Side-chain substitutions in a nanobody against a DDE-type integrase

The target is a DDE-type integrase/transposase/recombinase from Bacteroidota, possibly a single domain of the protein.

Target sequence: MDIERPDSVWVSDITYVGTRTNPSYLALVTDAYSKKIVGYNVSTSLSVDGSLKALKMALNNRKQRQYPLIHHSDRGLQYCSNDYQKLLNDNDITPSRTPTKIQ

Starting nanobody, numbered sequentially along the chain: QVQLVESGGGLVQAGDSLTLSCAASGRTSSIIAAGWFRQHPGKEREFVASIVVIAGTTYYADSVKGRFTISRDDVKNMVYLQMNSLKPEDTAVYYCAAKVLRPGSALTERYDYWGQGTQVTVSS

Predicted starting complex, target first:
């Protein structure tokens, strides 16, 4: 898929940025075209709340809504949650997730 | 690829201040966290300080809290460690490290790129 402009594809992921004694997780929403981080949240847990806050920040920063937007992620519990999927759907954002590995 | 080069180490007296610098080059826009670690002779590297680049959030080891400050200059791609009220116990090789954004998210405390280190010696 050709990415020709900002706000066409967002990629979300969670990265550990804590220490052995201070748990800290960075939830990110990155624009695939500009490579700019459009939403983020630092949290002490992996709860969906951190991912939701990052997505809400990205939605507040969104410059245009006239073209389709795809949100891509892995199949982490945060991104498959009802709350996360509802927020994408309420904003007409199409989810895309990596294929499930069958074990 | 990211390269990290530390500078600013040296010999100082207890109670002195010293600023370490870490110059980042290469794909620096991919850096999401930067940190300082130190290694005492015969010991494993230990965490000193870190900064989450986009958020500005900082973390410190208890042994340096209140004395050391990590900061970043985004324009120069520099990370600094201001070390105040230095003690002989702070004597170590100090390493700059960076964690980069990459697919498949690493939920580990490990850093991806490391400098060669700079020696700090604090005499009593």
């Amino acid at each position: 898929m050709d990415i020709e402009r900002p706000d066409s594809v967002w990629v979300s992921d969670i990265t550990y940025v804590g220490t052995r004694t201070n748990p800290s997780y960075l939830a990110l929403v990155t624009d695939a075209y500009s490579k700019k981080i459009v939403g983020y949240n630092v949290s002490t847990s992996l709860s969906v709340d951190g991912s939701l806050k990052a997505l809400k920040m990205a939605l507040n920063n969104r410059k245009q809504r006239q073209y389709p937007l795809i949100h891509h992620s892995d199949r982490g519990l945060q991104y498959c949650s009802n709350d996360y999927q509802k927020l994408l759907n309420d904003n007409d954002i199409t989810p895309s997730r990596t294929p499930t590995k069958i074990q | 690829q990211v390269q990290l080069v530390e500078s600013g180490g040296g010999l100082v007296q207890a109670g002195d201040s010293l600023t370490l610098s870490c110059a980042a080059s290469g794909r620096t826009s991919s850096i999401i966290a930067a940190g300082w670690f130190r290694q005492h002779p015969g010991k494993e590297r230990e965490f000193v300080a870190s900064i989450v680049v986009i958020a500005g959030t900082t973390y410190y080891a208890d042994s340096v809290k209140g004395r050391f400050t990590i900061s970043r200059d985004d324009v120069k791609n520099m990370v600094y460690l201001q070390m105040n009220s230095l003690k002989p116990e702070d004597t170590a090789v100090y390493y700059c490290a960076a964690k980069v954004l990459r697919p498949g998210s690493a939920l580990t405390e490990r850093y991806d790129y490391w400098g060669q280190g700079t020696q700090v010696t604090v005499s009593s």

Nothing here was measured: all structures and all effects on binding are computed predictions.

1. P103F, in CDR3, leaves predicted affinity about the same. Pro103 has no stable contact with the target, whereas the phenylalanine ring reaches target Val11. This hydrophobic contact brings no clear benefit on its own, and the starting nanobody remains the parent sequence.

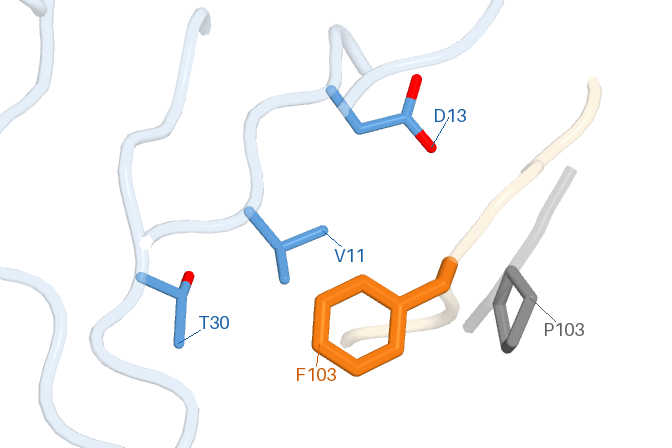
P103F near target Val11, Asp13 and Thr30, with the old side chain in gray, the new one in orange and target residues in blue. Throughout, dashed lines are the polar contacts of just the one model drawn; a bond that most other predictions lack is treated as absent in the text.

2. The CDR3 substitution T108N is predicted to be harmless, but no improvement, and is not kept. Threonine and asparagine both only graze target Tyr16. The neighboring binder Glu109 loses its salt bridge to target Arg20, which suggests that this charge pair contributes little.

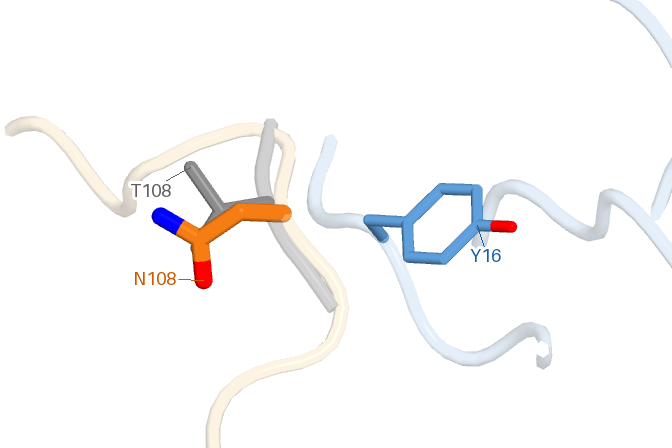
T108N beside target Tyr16.

3. With K99W, G104N and A106I together in CDR3, predicted affinity falls. Lys99 hydrogen-bonds to the backbone of target Tyr16, while tryptophan lies against target Thr15 instead. Asn104 loses glycine's faint contact with target Asp13, which Ile106 now brushes. The nanobody shifts, gaining contacts with target Tyr16 and Gly18 but pulling its Ile32 off Thr15 and its Leu107 off Ile14 and Leu46. Replacing a flexible hydrogen-bond donor with a bulky ring may be responsible, though the substitutions cannot be separated. All are discarded.

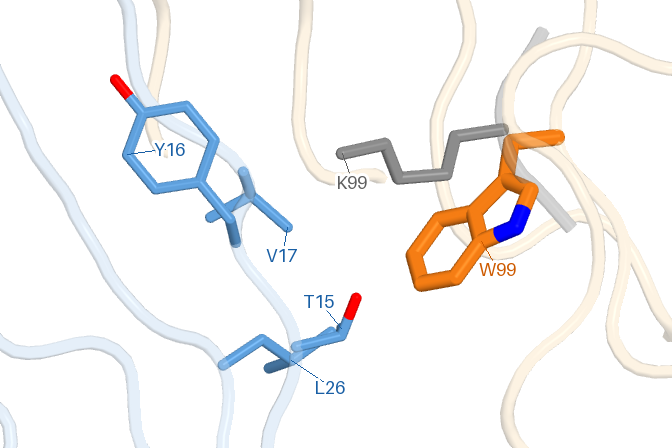
K99W among target Thr15, Tyr16, Val17 and Leu26.

4. L101R, also in CDR3, is predicted to improve binding. Arginine's long aliphatic stem preserves the packing that leucine makes against target Leu28. The gains come further along the loop: binder Ser105 now rests against target Ile14 and hydrogen-bonds to Asp74, and binder Ala106 forms a backbone hydrogen bond with Ile14. Although binder Leu107 leaves target Thr15, the loop appears better seated along this strand. This design becomes the parent sequence.

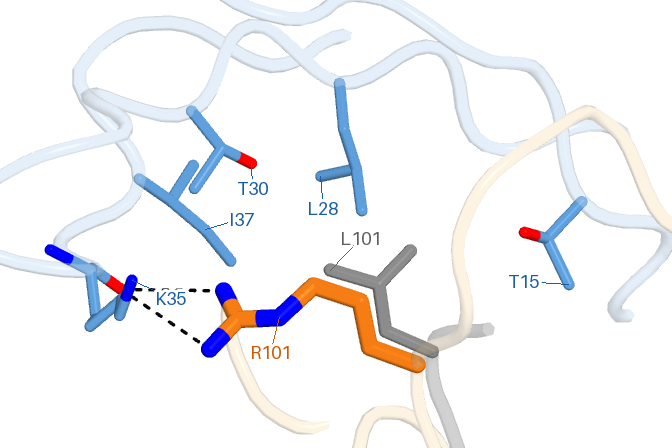
L101R with target Thr15, Leu28, Thr30, Lys35 and Ile37.

5. The nanobody carrying L107I is predicted to bind worse. In CDR3, Leu107 fits against target Ile14, Tyr25 and Leu46. Isoleucine keeps Ile14 and picks up Tyr16 but misses the other two, and binder Ser105 and Ala106 lose their hold on Ile14. Branching closer to the backbone probably suits this hydrophobic patch less well, so leucine stays.

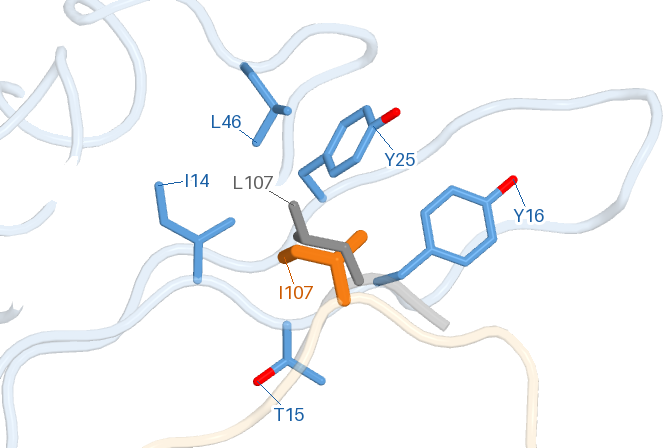
L107I with target Ile14, Thr15, Tyr16, Tyr25 and Leu46.

6. Combining R101L, S105G and E109P in CDR3 is predicted to destabilize the complex. Leu101 only skims target Leu28 and Thr30. Gly105 lacks serine's hydrogen bonds to target Ile14 and Asp74, and Pro109 keeps target Tyr16 but lets go of Arg20. Undoing the helpful arginine is a plausible cause, although it is not tested alone here. The parent sequence is unchanged.

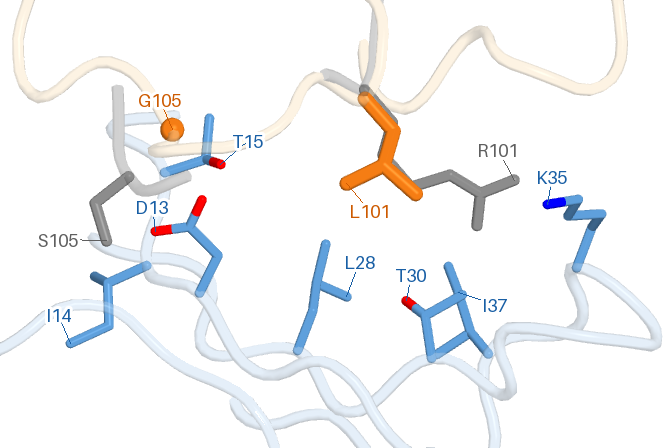
R101L and S105G near target Asp13, Ile14, Thr15, Leu28, Thr30, Lys35 and Ile37.

7. I32L in CDR1, Y59N in CDR2 and T108L in CDR3 are jointly predicted to impair binding. Leu32 keeps isoleucine's contacts with target Thr15 and Leu26, and position 108 stays marginal. The clearest change is at Tyr59, which lies against target Thr19, Asn22 and Ser24 and hydrogen-bonds to Ser24, whereas the shorter asparagine scarcely reaches Asn22. Binder Ser105 also disengages. Losing the ring is the likeliest explanation, though not an isolated one, and the design is dropped.

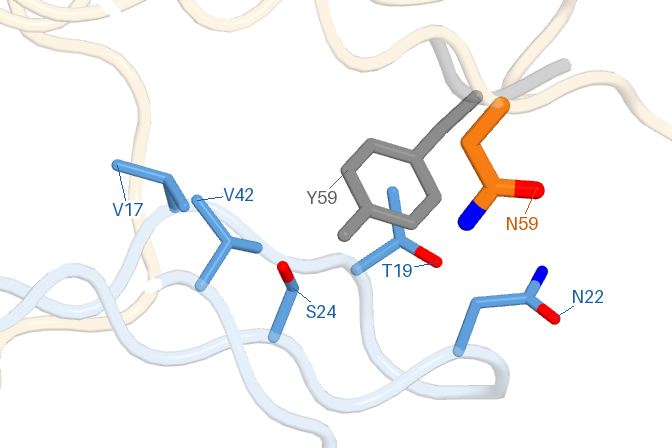
Y59N with target Val17, Thr19, Asn22, Ser24 and Val42.

8. Predicted affinity falls when G104Y, A106V and L107W enter CDR3 together. Tyr104 makes only glancing contact with target Asp13 and Asp74. Trp107 covers the same target residues as leucine, but Val106 lacks the backbone hydrogen bonds that alanine makes with target Ile14 and Tyr16. The combined bulk may keep the loop from lying flat. None of these substitutions is retained.

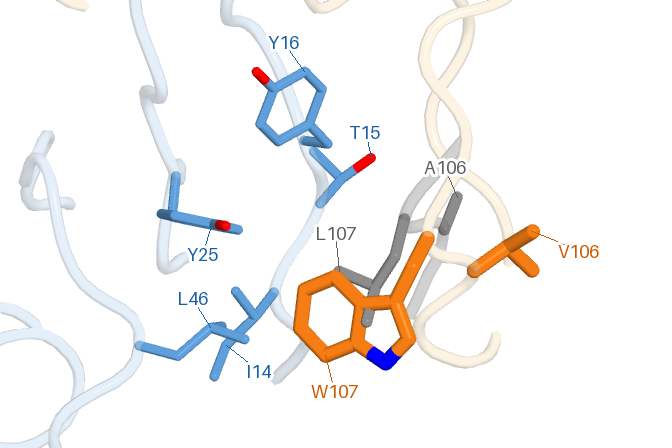
L107W and A106V beside target Ile14, Thr15, Tyr16, Tyr25 and Leu46.

9. A106I alone has no clear effect on predicted affinity. The backbone hydrogen bonds to target Ile14 and Tyr16 survive, as is reasonable for a position that works through its main chain. A larger, branched side chain is therefore tolerated here and is unlikely by itself to explain designs 3 and 8. The parent sequence keeps alanine.

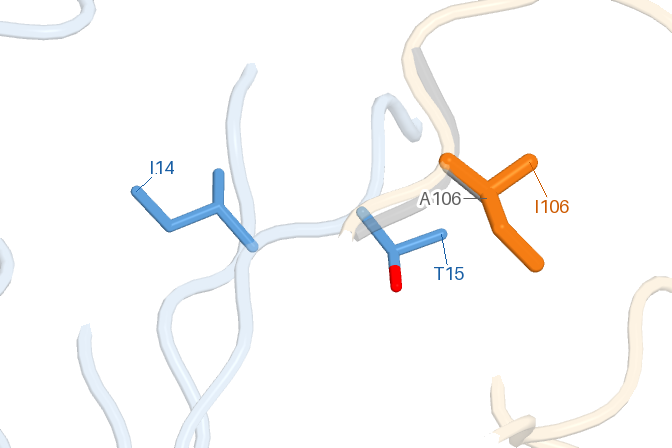
A106I next to target Ile14 and Thr15.

10. V52Y and T57V in CDR2, together with A106I, are predicted to be very harmful. In the parent sequence, Val52 nestles against target Val17 and Leu26, while Thr57 brushes target Val42. The new design has no reliable modelled position on the target, so its contacts cannot be read. Since A106I is tolerated alone, suspicion falls on CDR2, especially on a large ring replacing a compact valine. The design is discarded.

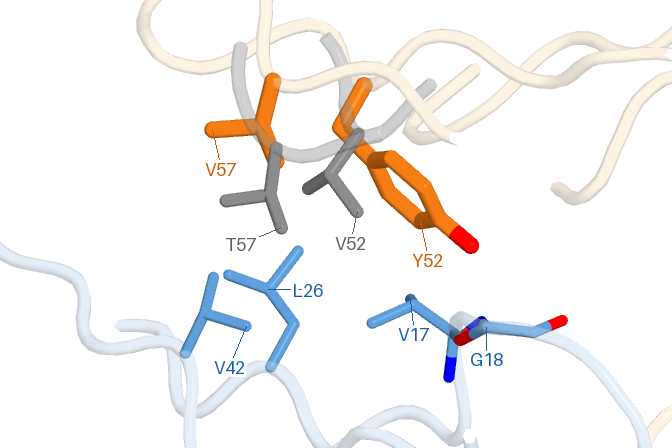
V52Y and T57V with target Val17, Gly18, Leu26 and Val42.

11. With E109W in CDR3, predicted affinity holds roughly steady. Glutamate lies against target Tyr16 and Arg20, while tryptophan spreads over Tyr16 through Arg20 and reaches Pro23. Other contacts rearrange, with binder Ile32 trading target Thr15 for Leu28 and binder Tyr59 leaving Asn22 for Val17 and Gly18. A broader footprint need not be a better one, and glutamate stays.

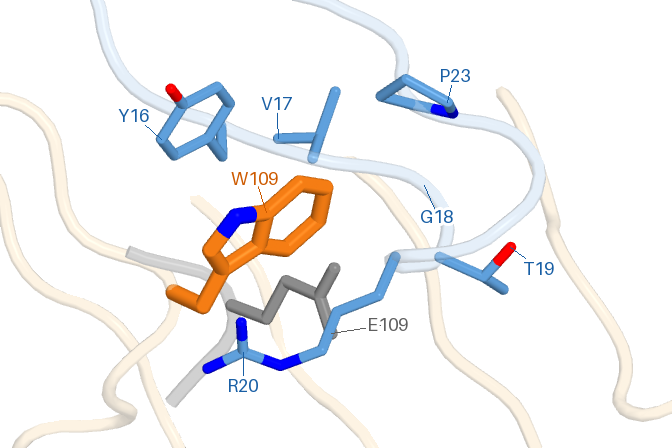
E109W along target Tyr16, Val17, Gly18, Thr19, Arg20 and Pro23.

12. I32F, in CDR1, is predicted to impair binding severely. Phenylalanine keeps isoleucine's contacts with target Thr15 and Leu26 and adds Val17, yet binder Ser105 and Ala106 come away from target Ile14. The ring may be too large for this site, disturbing how CDR3 settles nearby. Isoleucine is retained.

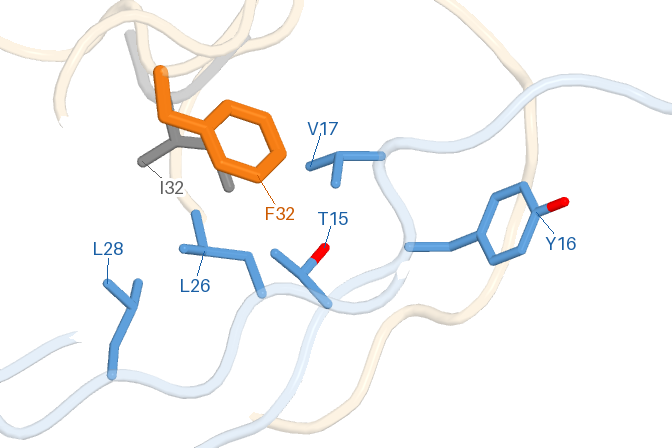
I32F among target Thr15, Tyr16, Val17, Leu26 and Leu28.

13. On its own, S105G is predicted to be harmless. This CDR3 glycine gives up serine's contacts with target Ile14 and Asp74, and the backbone hydrogen bonds of binder Ala106 disappear too. New packing may compensate: binder Ile54 meets target Ile37, Pro103 meets Asp13 and Leu107 meets Thr15. Losing the Ser105 and Ala106 contacts thus cannot fully explain the earlier declines. With nothing gained, the parent sequence keeps serine.

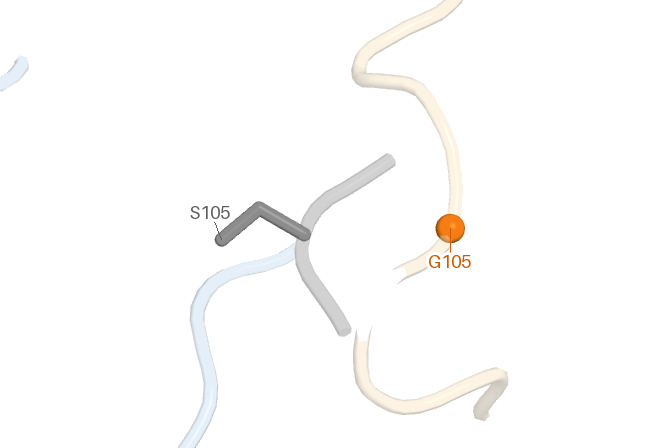
S105G, with the old binder laid onto the new pose and no target residue near enough to be drawn.

14. Predicted affinity falls sharply with I32Y. Tyrosine still lies against target Thr15 and Leu26, but binder Ser105 leaves target Ile14 and binder Tyr59 leaves Asn22. These changes alone do not account for so large an effect. The parallel with phenylalanine suggests that this CDR1 site accommodates aromatic rings poorly, and the substitution is not kept.

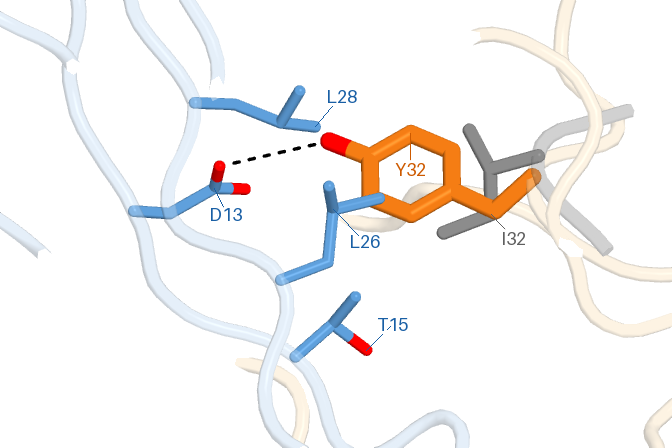
I32Y with target Asp13, Thr15, Leu26 and Leu28.

15. T28S and A33L in CDR1, with P103F in CDR3, are predicted to stabilize the complex. Binder position 28 makes no lasting contact as either residue. Leu33 packs against target Val17, which alanine hardly reaches, and Phe103 again finds target Val11. Both add hydrophobic contact while the existing interface holds. P103F alone was neutral in the starting nanobody, which hints at a role for Leu33, but the credit belongs to the set. This design becomes the parent sequence.

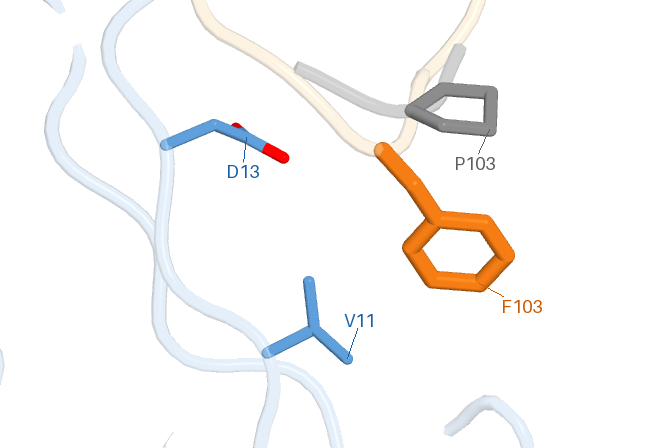
P103F beside target Val11 and Asp13.

16. A106L makes little difference to predicted affinity. Like isoleucine before it, leucine preserves this CDR3 position's backbone hydrogen bonds to target Ile14 and Tyr16 and adds no packing. Alanine stays.

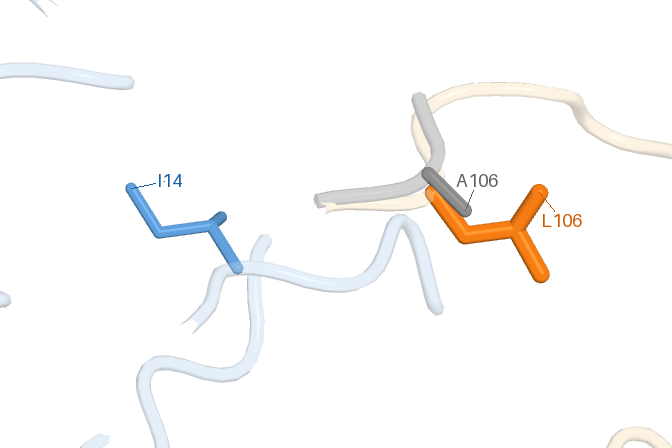
A106L next to target Ile14.

The best design overall is design 15, which carries T28S, A33L, L101R and P103F. It is predicted to bind far better than the starting nanobody, and its interface is modelled with confidence.

Final sequence: QVQLVESGGGLVQAGDSLTLSCAASGRSSSIILAGWFRQHPGKEREFVASIVVIAGTTYYADSVKGRFTISRDDVKNMVYLQMNSLKPEDTAVYYCAAKVRRFGSALTERYDYWGQGTQVTVSS

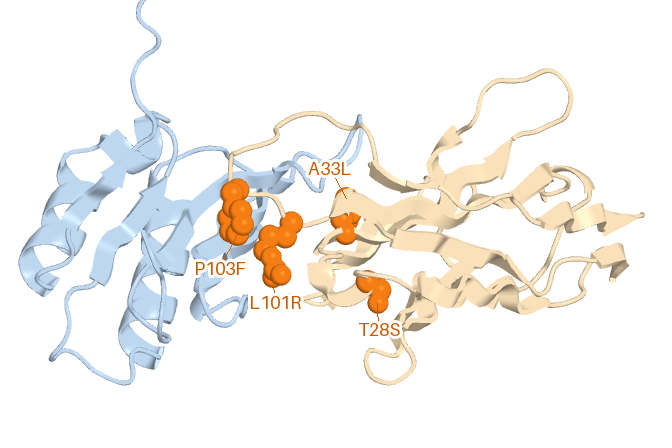
The final complex, with the target in pale blue, the binder in pale orange and side chains that differ from the start as orange spheres.

Against this target, the predictions favor aliphatic side chains fitted to the surface around its Thr15, Val17 and Leu26: isoleucine at binder position 32, valine at 52 and, as part of a helpful set, leucine at 33. Binder Tyr59 supplies a ring and a hydrogen bond at target Ser24. Binder Phe47 packs against target Thr19, and Ile54 and Ala55 against Tyr40, though these positions were never varied.

In CDR3, the predictions favor arginine at 101, which in the final model lies across target Leu28 and Thr30 and hydrogen-bonds to the backbone of Lys35. They also favor leucine at 107 for the patch formed by target Ile14, Tyr25 and Leu46. Binder Lys99 and the main chain of position 106 hydrogen-bond to the target's backbone, and Phe103 suits target Val11 without a clear benefit of its own. Binder positions 105, 106, 108 and 109 each tolerate substitution but gain nothing from those tested alone.

The predictions argue most strongly against aromatic rings at binder position 32, and also against isoleucine at 107. On the weaker evidence of combined substitutions, they discourage bulky rings at 52 and 99 and shortening Tyr59. Overall, they favor side chains that fit the available space over those that simply touch more of the target.